User: The target is bacterial 3-deoxy-8-phosphooctulonate synthase.

Target sequence: MKPWRKTGAVINVKKPQFVSPGQMGNIVDKFKEGGNEKVILCDRGANFGYDNLVVDMLGFSIMKKVSGNSPVIFDVTHALQCRDPFGAASGGRRAQVAELARAGMAVGLAGLFIEAHPDPEHAKCDGPSALPLAKLEPFLKQMKAIDDLVKGFEELDTSK

Starting minibinder: DDLFFDIDGGSIEYAEDEEDAEELLLEAYEFAKRRRNRFFVIVKLRDEDGKKILVIIQFSSDR

In silico complex, binder last:
Amino acid sequence: MKPWRKTGAVINVKKPQFVSPGQMGNIVDKFKEGGNEKVILCDRGANFGYDNLVVDMLGFSIMKKVSGNSPVIFDVTHALQCRDPFGAASGGRRAQVAELARAGMAVGLAGLFIEAHPDPEHAKCDGPSALPLAKLEPFLKQMKAIDDLVKGFEELDTSK
Amino acid sequence: DDLFFDIDGGSIEYAEDEEDAEELLLEAYEFAKRRRNRFFVIVKLRDEDGKKILVIIQFSSDR
């Protein structure tokens, strides 16, 4: 569509499941060379075996470091997707959204990306991992509480 | 119809179209860069017809 990217636009870059957090530095550099200086990095998990994703909790800070302090967000609901190894496991995976999100929040993040749906059991796509809309407010209260706690900590200098 | 939250320090903004979403994302980026104590959530939501709606919720820390 456009022959060039607009300068000053924000680009939200989702890390591919097969790319390491450190390799995202090269991807960010490519966008900066193209005039896109404002980059948000989004982690949605990495391949583990054939059917699963796992989240490298150390990857968030690595991506922040190699990108020159770009904001890093966590796509929690997509990180809980798996290739249909559990036909009726959608309810269990939704129950793990909050615990996985809390773990990521404890690292210290710029934000989250989540999918919510009024009736996830009857959603046309991404339903198995989507957060029920009625639970969004209590979910966000938990995330804000952890964010307030974590971002209030003094840095722990381990070099001495 | 609309989301309603009673979360201290939170604000909710809806993206009506692609240009709106770009503007909201820029605001979230600038908040994250300016203050360590800012946090935002991008919510992908679908209405009753399956149409995608993006919501950006921004929180300021109390501290």

Advisor: All structures and outcomes here are computed predictions, untested by experiment.

User: What does V41R+K44N do to the binder?

Advisor: It is predicted to destabilize the complex. In the binder's second strand, V41 lies against target L112, I114 and L140, while K44 forms a salt bridge with target E115. The mutant cannot be placed reliably, so its contacts are unknown. Arginine among those greasy side chains is a plausible problem. The starting design remains the template.

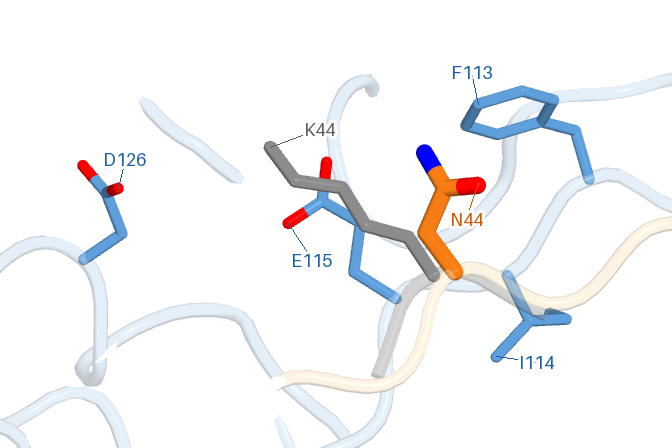
K44N near target F113, I114 and E115, with the old side chain gray, the new one orange and target residues blue. Throughout, dashed lines are the polar contacts of just the one model drawn; the discussion ignores those that don't recur across predictions.

User: What about F5M+D62K, in the binder's terminal loops?

Advisor: Predicted affinity is essentially unchanged, so the template stays. Methionine, also long and hydrophobic, covers the same target residues as F5: L136, E137 and L140. Neither residue at 62 holds a lasting contact.

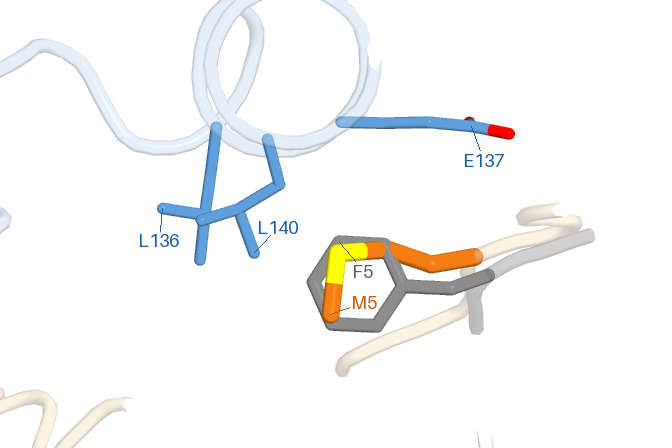
F5M beside target L136, E137 and L140.

User: And K44D+R46T, both in the second strand?

Advisor: This design comes out ahead in the prediction and becomes the template. R46 only grazes the target, whereas T46 touches target H117 and forms a backbone hydrogen bond with A116. D44 keeps its backbone bonds to target I114 and A116, but trades the E115 salt bridge for a like-charge encounter. Threonine favors strands, so extended pairing may outweigh that cost, though the mutations are not tested separately.

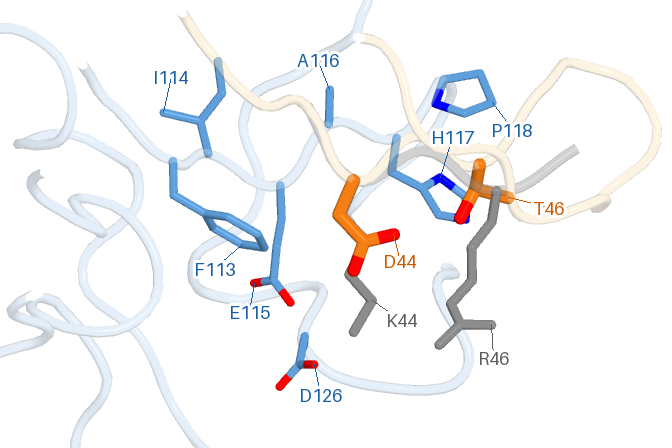
K44D+R46T along target F113 to P118.

User: How does D44A+F59D fare?

Advisor: It is predicted to be neutral and is not kept. A44 preserves the backbone bonds and removes the like charge beside target E115. In the third strand, F59 rests on target L140 and K144; D59 instead forms a salt bridge with K144 but approaches the acidic D147 and D148. Gains and losses may cancel.

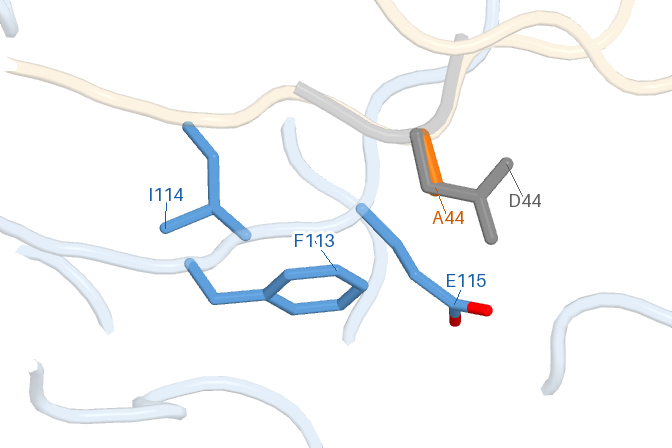
D44A beside target F113, I114 and E115.

User: What happens with N37W+V41Y?

Advisor: Predicted affinity decreases sharply. In the template, loop residue N37 touches target K151, and V41 sits against target L112, I114 and L140. Both replacements are much bulkier, but with no trustworthy placement for the mutant, crowding is only a guess.

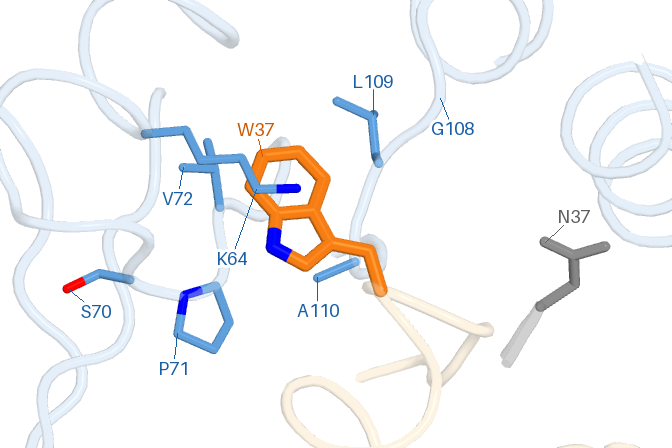
N37W laid onto the earlier design's pose, near target P71, L109 and A110.

User: And N37I+F40M?

Advisor: The pair is predicted to be deleterious. I37 loses the contact with target K151. In the second strand, M40 keeps its backbone bonds to target A110 and L112, but gives up the phenyl ring's contacts with target I40, I73 and A110. Flexible methionine may cover this hydrophobic patch less well.

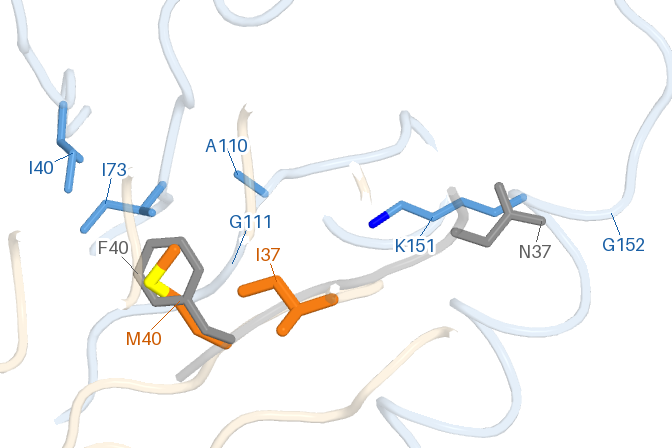
F40M and N37I with target I40, I73, A110 and K151.

User: What does V41Y+I57Y do?

Advisor: It comes out far behind in the prediction. Y41 leaves target I114, reaches M143 and hydrogen bonds to the backbone of L140 and K144. In the third strand, Y57 meets target L140, which I57 only brushes. Meanwhile binder D6 and I7 lose target E137, and F59 loses L140. The added bulk may push neighbors off this target helix.

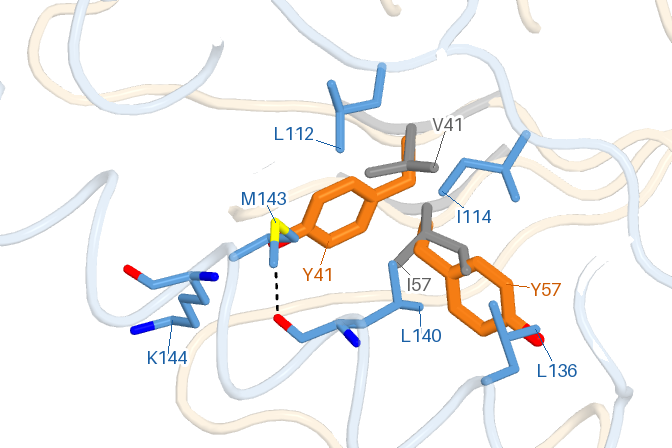
V41Y and I57Y among target L112, I114, L140, M143 and K144.

User: How about L25Y+I57M?

Advisor: Predicted affinity holds about level, and the template is unchanged. In the binder's helix, Y25 keeps the leucine's contact with target V10 and adds N12, while M57 reaches target L140. Binder V43 shifts from target I114 to L136. The larger side chains seem tolerated, without net benefit.

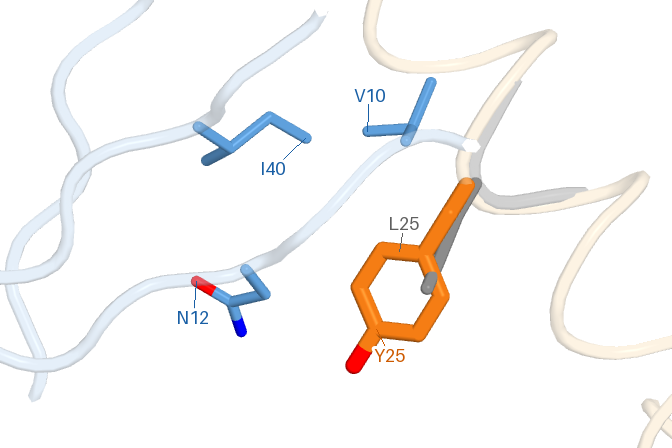
L25Y near target V10, N12 and I40.

User: What about Y29W+R38G?

Advisor: This is predicted to stabilize the complex and becomes the template. In the helix, W29 keeps the tyrosine's contacts with target V10, K38, I40 and P71, and gains a hydrogen bond to the backbone of target V39, which suits its indole NH. G38 retains the loop's backbone bond to target K151 and adds one to D147, perhaps through glycine's flexibility. Either could offset binder E30 losing its salt bridge to target K38.

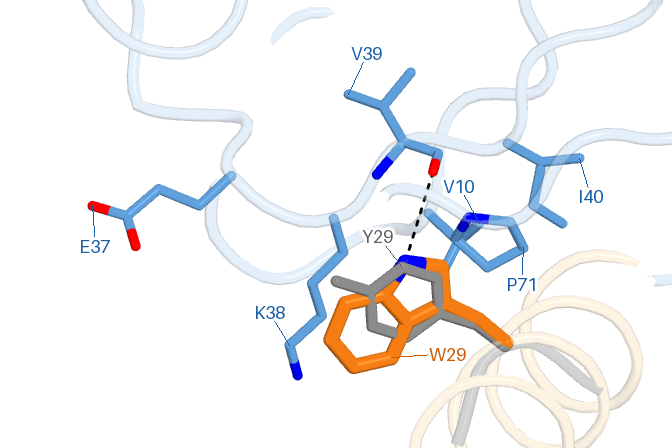
Y29W against target V10, K38, V39, I40 and P71.

User: And the loop mutations F5V+R36P?

Advisor: Predicted affinity is lower. Valine loses the phenylalanine's hold on target L136, E137 and L140, probably because it lacks the reach that methionine retains. R36 only skims target K151, and P36 makes no lasting contact, though proline could also constrain the loop.

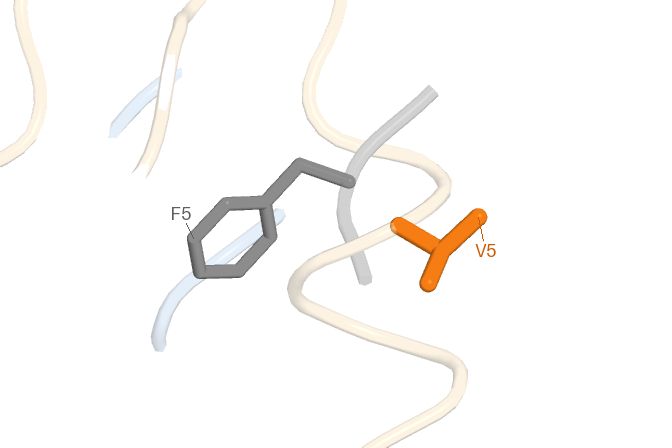
F5V with the old binder laid onto the new pose, and no target residue close enough to be drawn.

User: How does N37R+V41Y compare?

Advisor: It is predicted to destabilize the complex severely. R37 turns a glancing contact with target K151 into a closer one, with a hydrogen bond to its backbone. Y41 again leaves target I114 for L140 and M143, while binder V43 loses I114 and F59 loses L140. V41Y falls far behind with three different partners, suggesting that tyrosine is too large here.

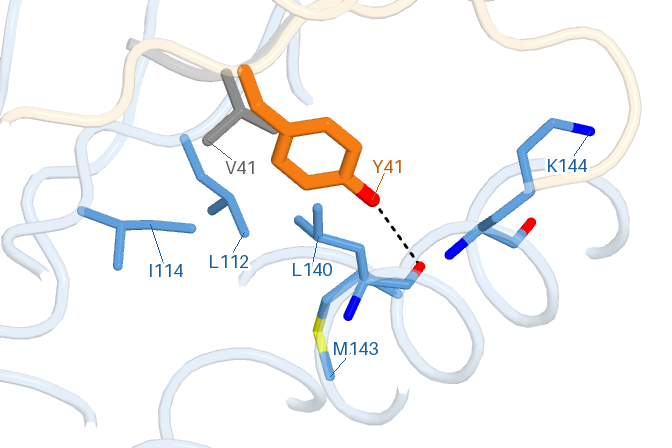
V41Y among target L112, I114, L140, M143 and K144.

User: What about F39M+I42L, in the second strand?

Advisor: The prediction puts this design behind. M39 keeps target M105, M143 and D147 and gains L112, but loses G111 and K144. L42 preserves the backbone bonds to target L112 and I114 and the contact with F113, adding I73. Since position 42 loses nothing, the missing ring at 39 is the likelier cause.

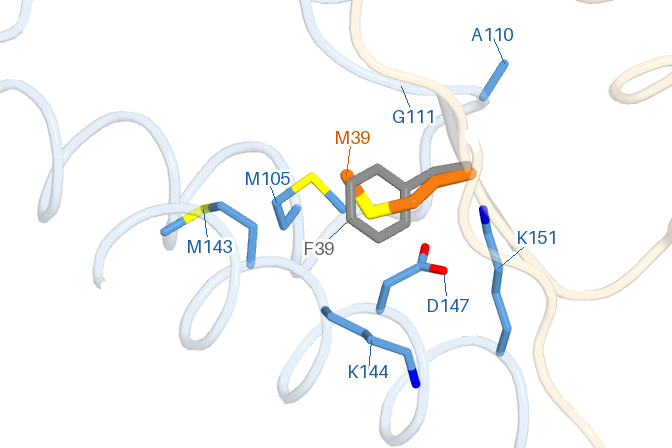
F39M near target M105, G111, M143, K144 and D147.

User: And I7K+I42L?

Advisor: Predicted affinity decreases. Loop residue I7 lies across target E137, L140, K141 and K144, whereas K7 makes no stable contact. Binder F5 also loses target L136, and D6 its backbone bond to E137. L42 keeps the isoleucine's contacts, so a positive charge beside the target's leucine and lysines may be what loosens the loop.

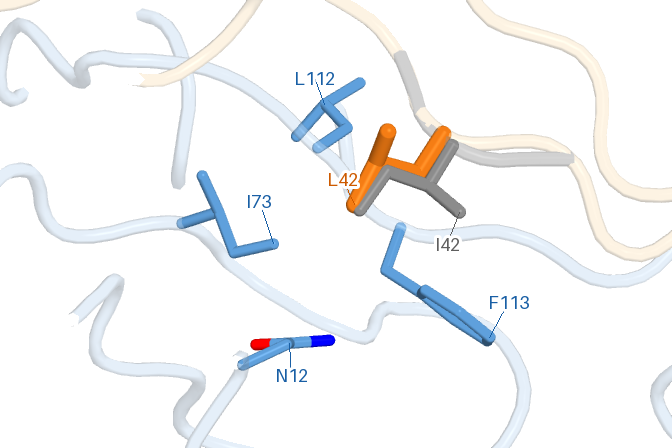
I42L near target I73, L112 and F113.

User: What does F5Y+D44E do?

Advisor: It is predicted to be deleterious. Y5 keeps target E137 but loses L136 and L140, perhaps because its hydroxyl suits that greasy surface poorly. E44 retains the backbone bonds and the like charge near target E115, though it no longer rests against that residue. Either change could contribute.

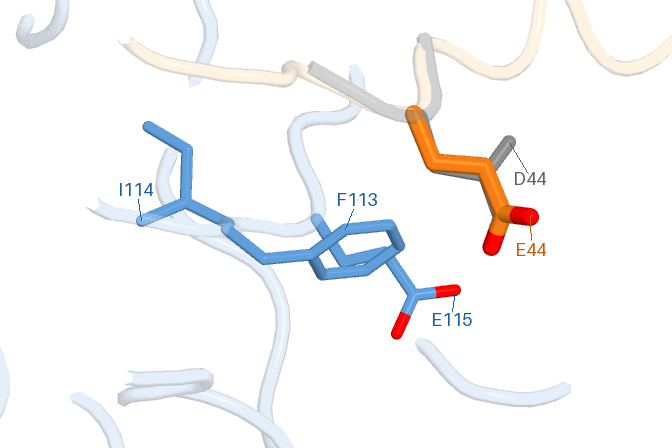
D44E beside target F113, I114 and E115.

User: How about W29L+F40M?

Advisor: Predicted affinity is much lower. L29 still touches target V10, K38, I40 and P71, but its side chain cannot hydrogen bond to V39. M40 again loses contact with target I40, I73 and the A110 side chain, and binder K33 loses its bond to target N69. Removing both rings probably leaves this hydrophobic surface underfilled.

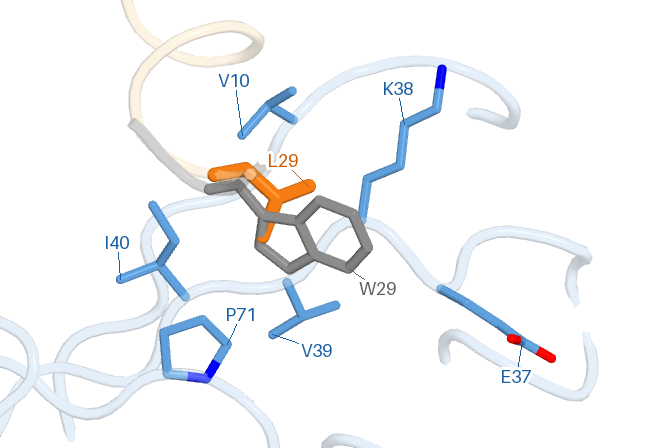
W29L against target V10, K38, V39, I40 and P71.

User: And G10A+F59L?

Advisor: Predicted affinity increases, making this the template. The contacts do not explain why: position 10, in the first strand, has no lasting target contact either way, and L59 only brushes target L140 and K144, where F59 rests on them. An effect on the binder's own fold is possible.

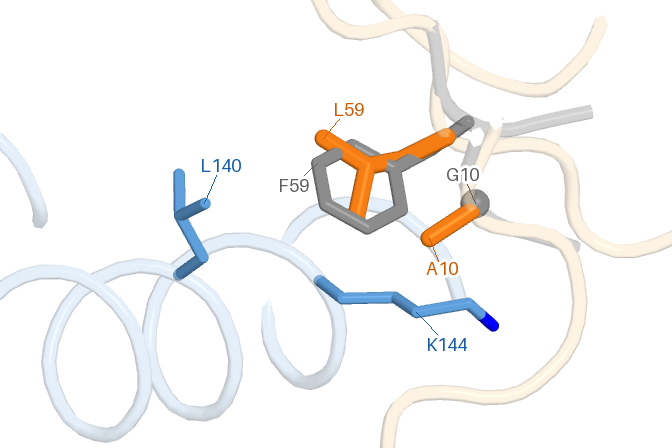
F59L and G10A, with target L140 and K144.

User: What happens with I42L+D62S?

Advisor: It comes out about even in the prediction and is not adopted. L42 maintains the strand pairing and the contact with target F113, and adds I73. S62 skims target K144 and D148, where D62 has no lasting contact. Leucine thus seems tolerated at 42, pointing to F39M and I7K in the earlier losses.

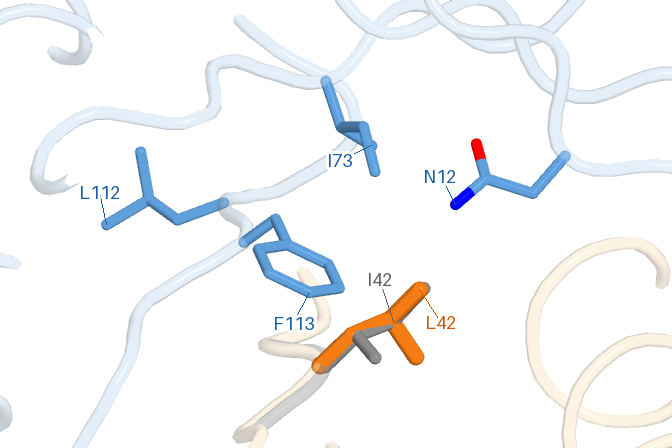
I42L beside target N12, I73, L112 and F113.

User: What about L26V+F40W?

Advisor: This is predicted to destabilize the complex. In the helix, V26 still touches target V10, and W40 keeps the phenylalanine's backbone bonds and contacts with target I40, I73 and A110. Binder F39 loses target G111, but that also happens in the neutral I42L+D62S, so the contacts offer no clear explanation.

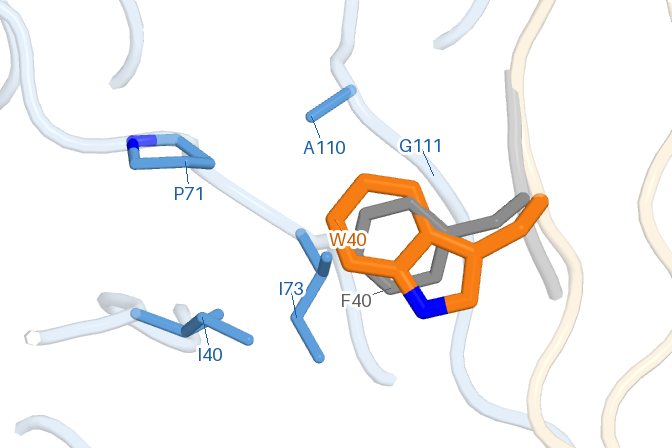
F40W near target I40, P71, I73, A110 and G111.

User: And A32L+F39L?

Advisor: The design falls far behind in the prediction. In the helix, L32 keeps the alanine's contact with target P71 and adds A110, while L39 loses target M143 and K144. The hydrogen bonds from binder W29 to target V39 and from G38 to D147 disappear too. Crowding at 32, underfilling at 39, or both may be responsible.

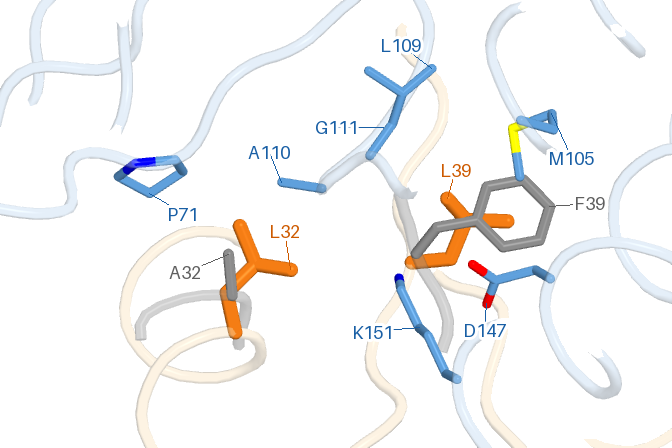
F39L and A32L near target P71, M105, A110, G111 and D147.

User: Which design is best overall?

Advisor: The one carrying G10A+Y29W+R38G+K44D+R46T+F59L. It comes out far ahead of the start in the prediction, with a confidently modelled interface.

Final sequence: DDLFFDIDGASIEYAEDEEDAEELLLEAWEFAKRRRNGFFVIVDLTDEDGKKILVIIQLSSDR

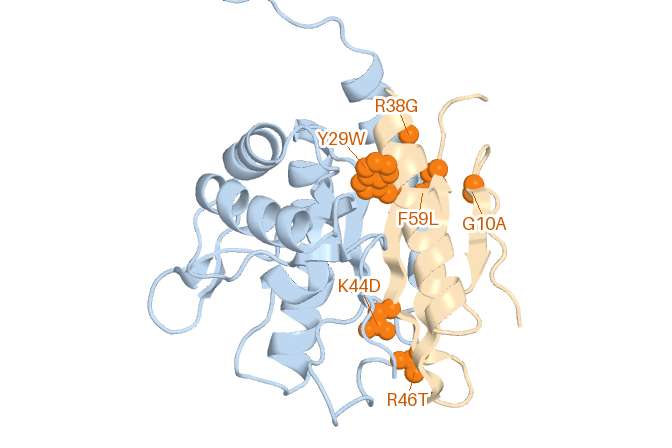
The final complex, with the target pale blue, the binder pale orange and side chains that differ from the start as orange spheres.

User: What does this target want from a binder?

Advisor: The predictions favor a strand, binder residues 40 to 46, that pairs with the target backbone from A110 to A116 and is flanked by hydrophobic contacts. They favor phenylalanine at 39 and 40, compact valine at 41, isoleucine or leucine at 42, and threonine at 46. Position 44 does not appear to need a salt bridge.

On one flank, the favored helix presents W29 to target V10, K38, I40 and P71, with small A32 nearby and G38 in the following loop. On the other, the target helix bearing L136 and L140 is best matched by phenylalanine or methionine at binder position 5 and isoleucine at 7.

The predictions disfavor designs with tyrosine or arginine at 41, lysine at 7, valine or tyrosine at 5, leucine at 29, or the tested replacements for F39 and F40. Because every design changes two residues, these individual preferences remain inferences.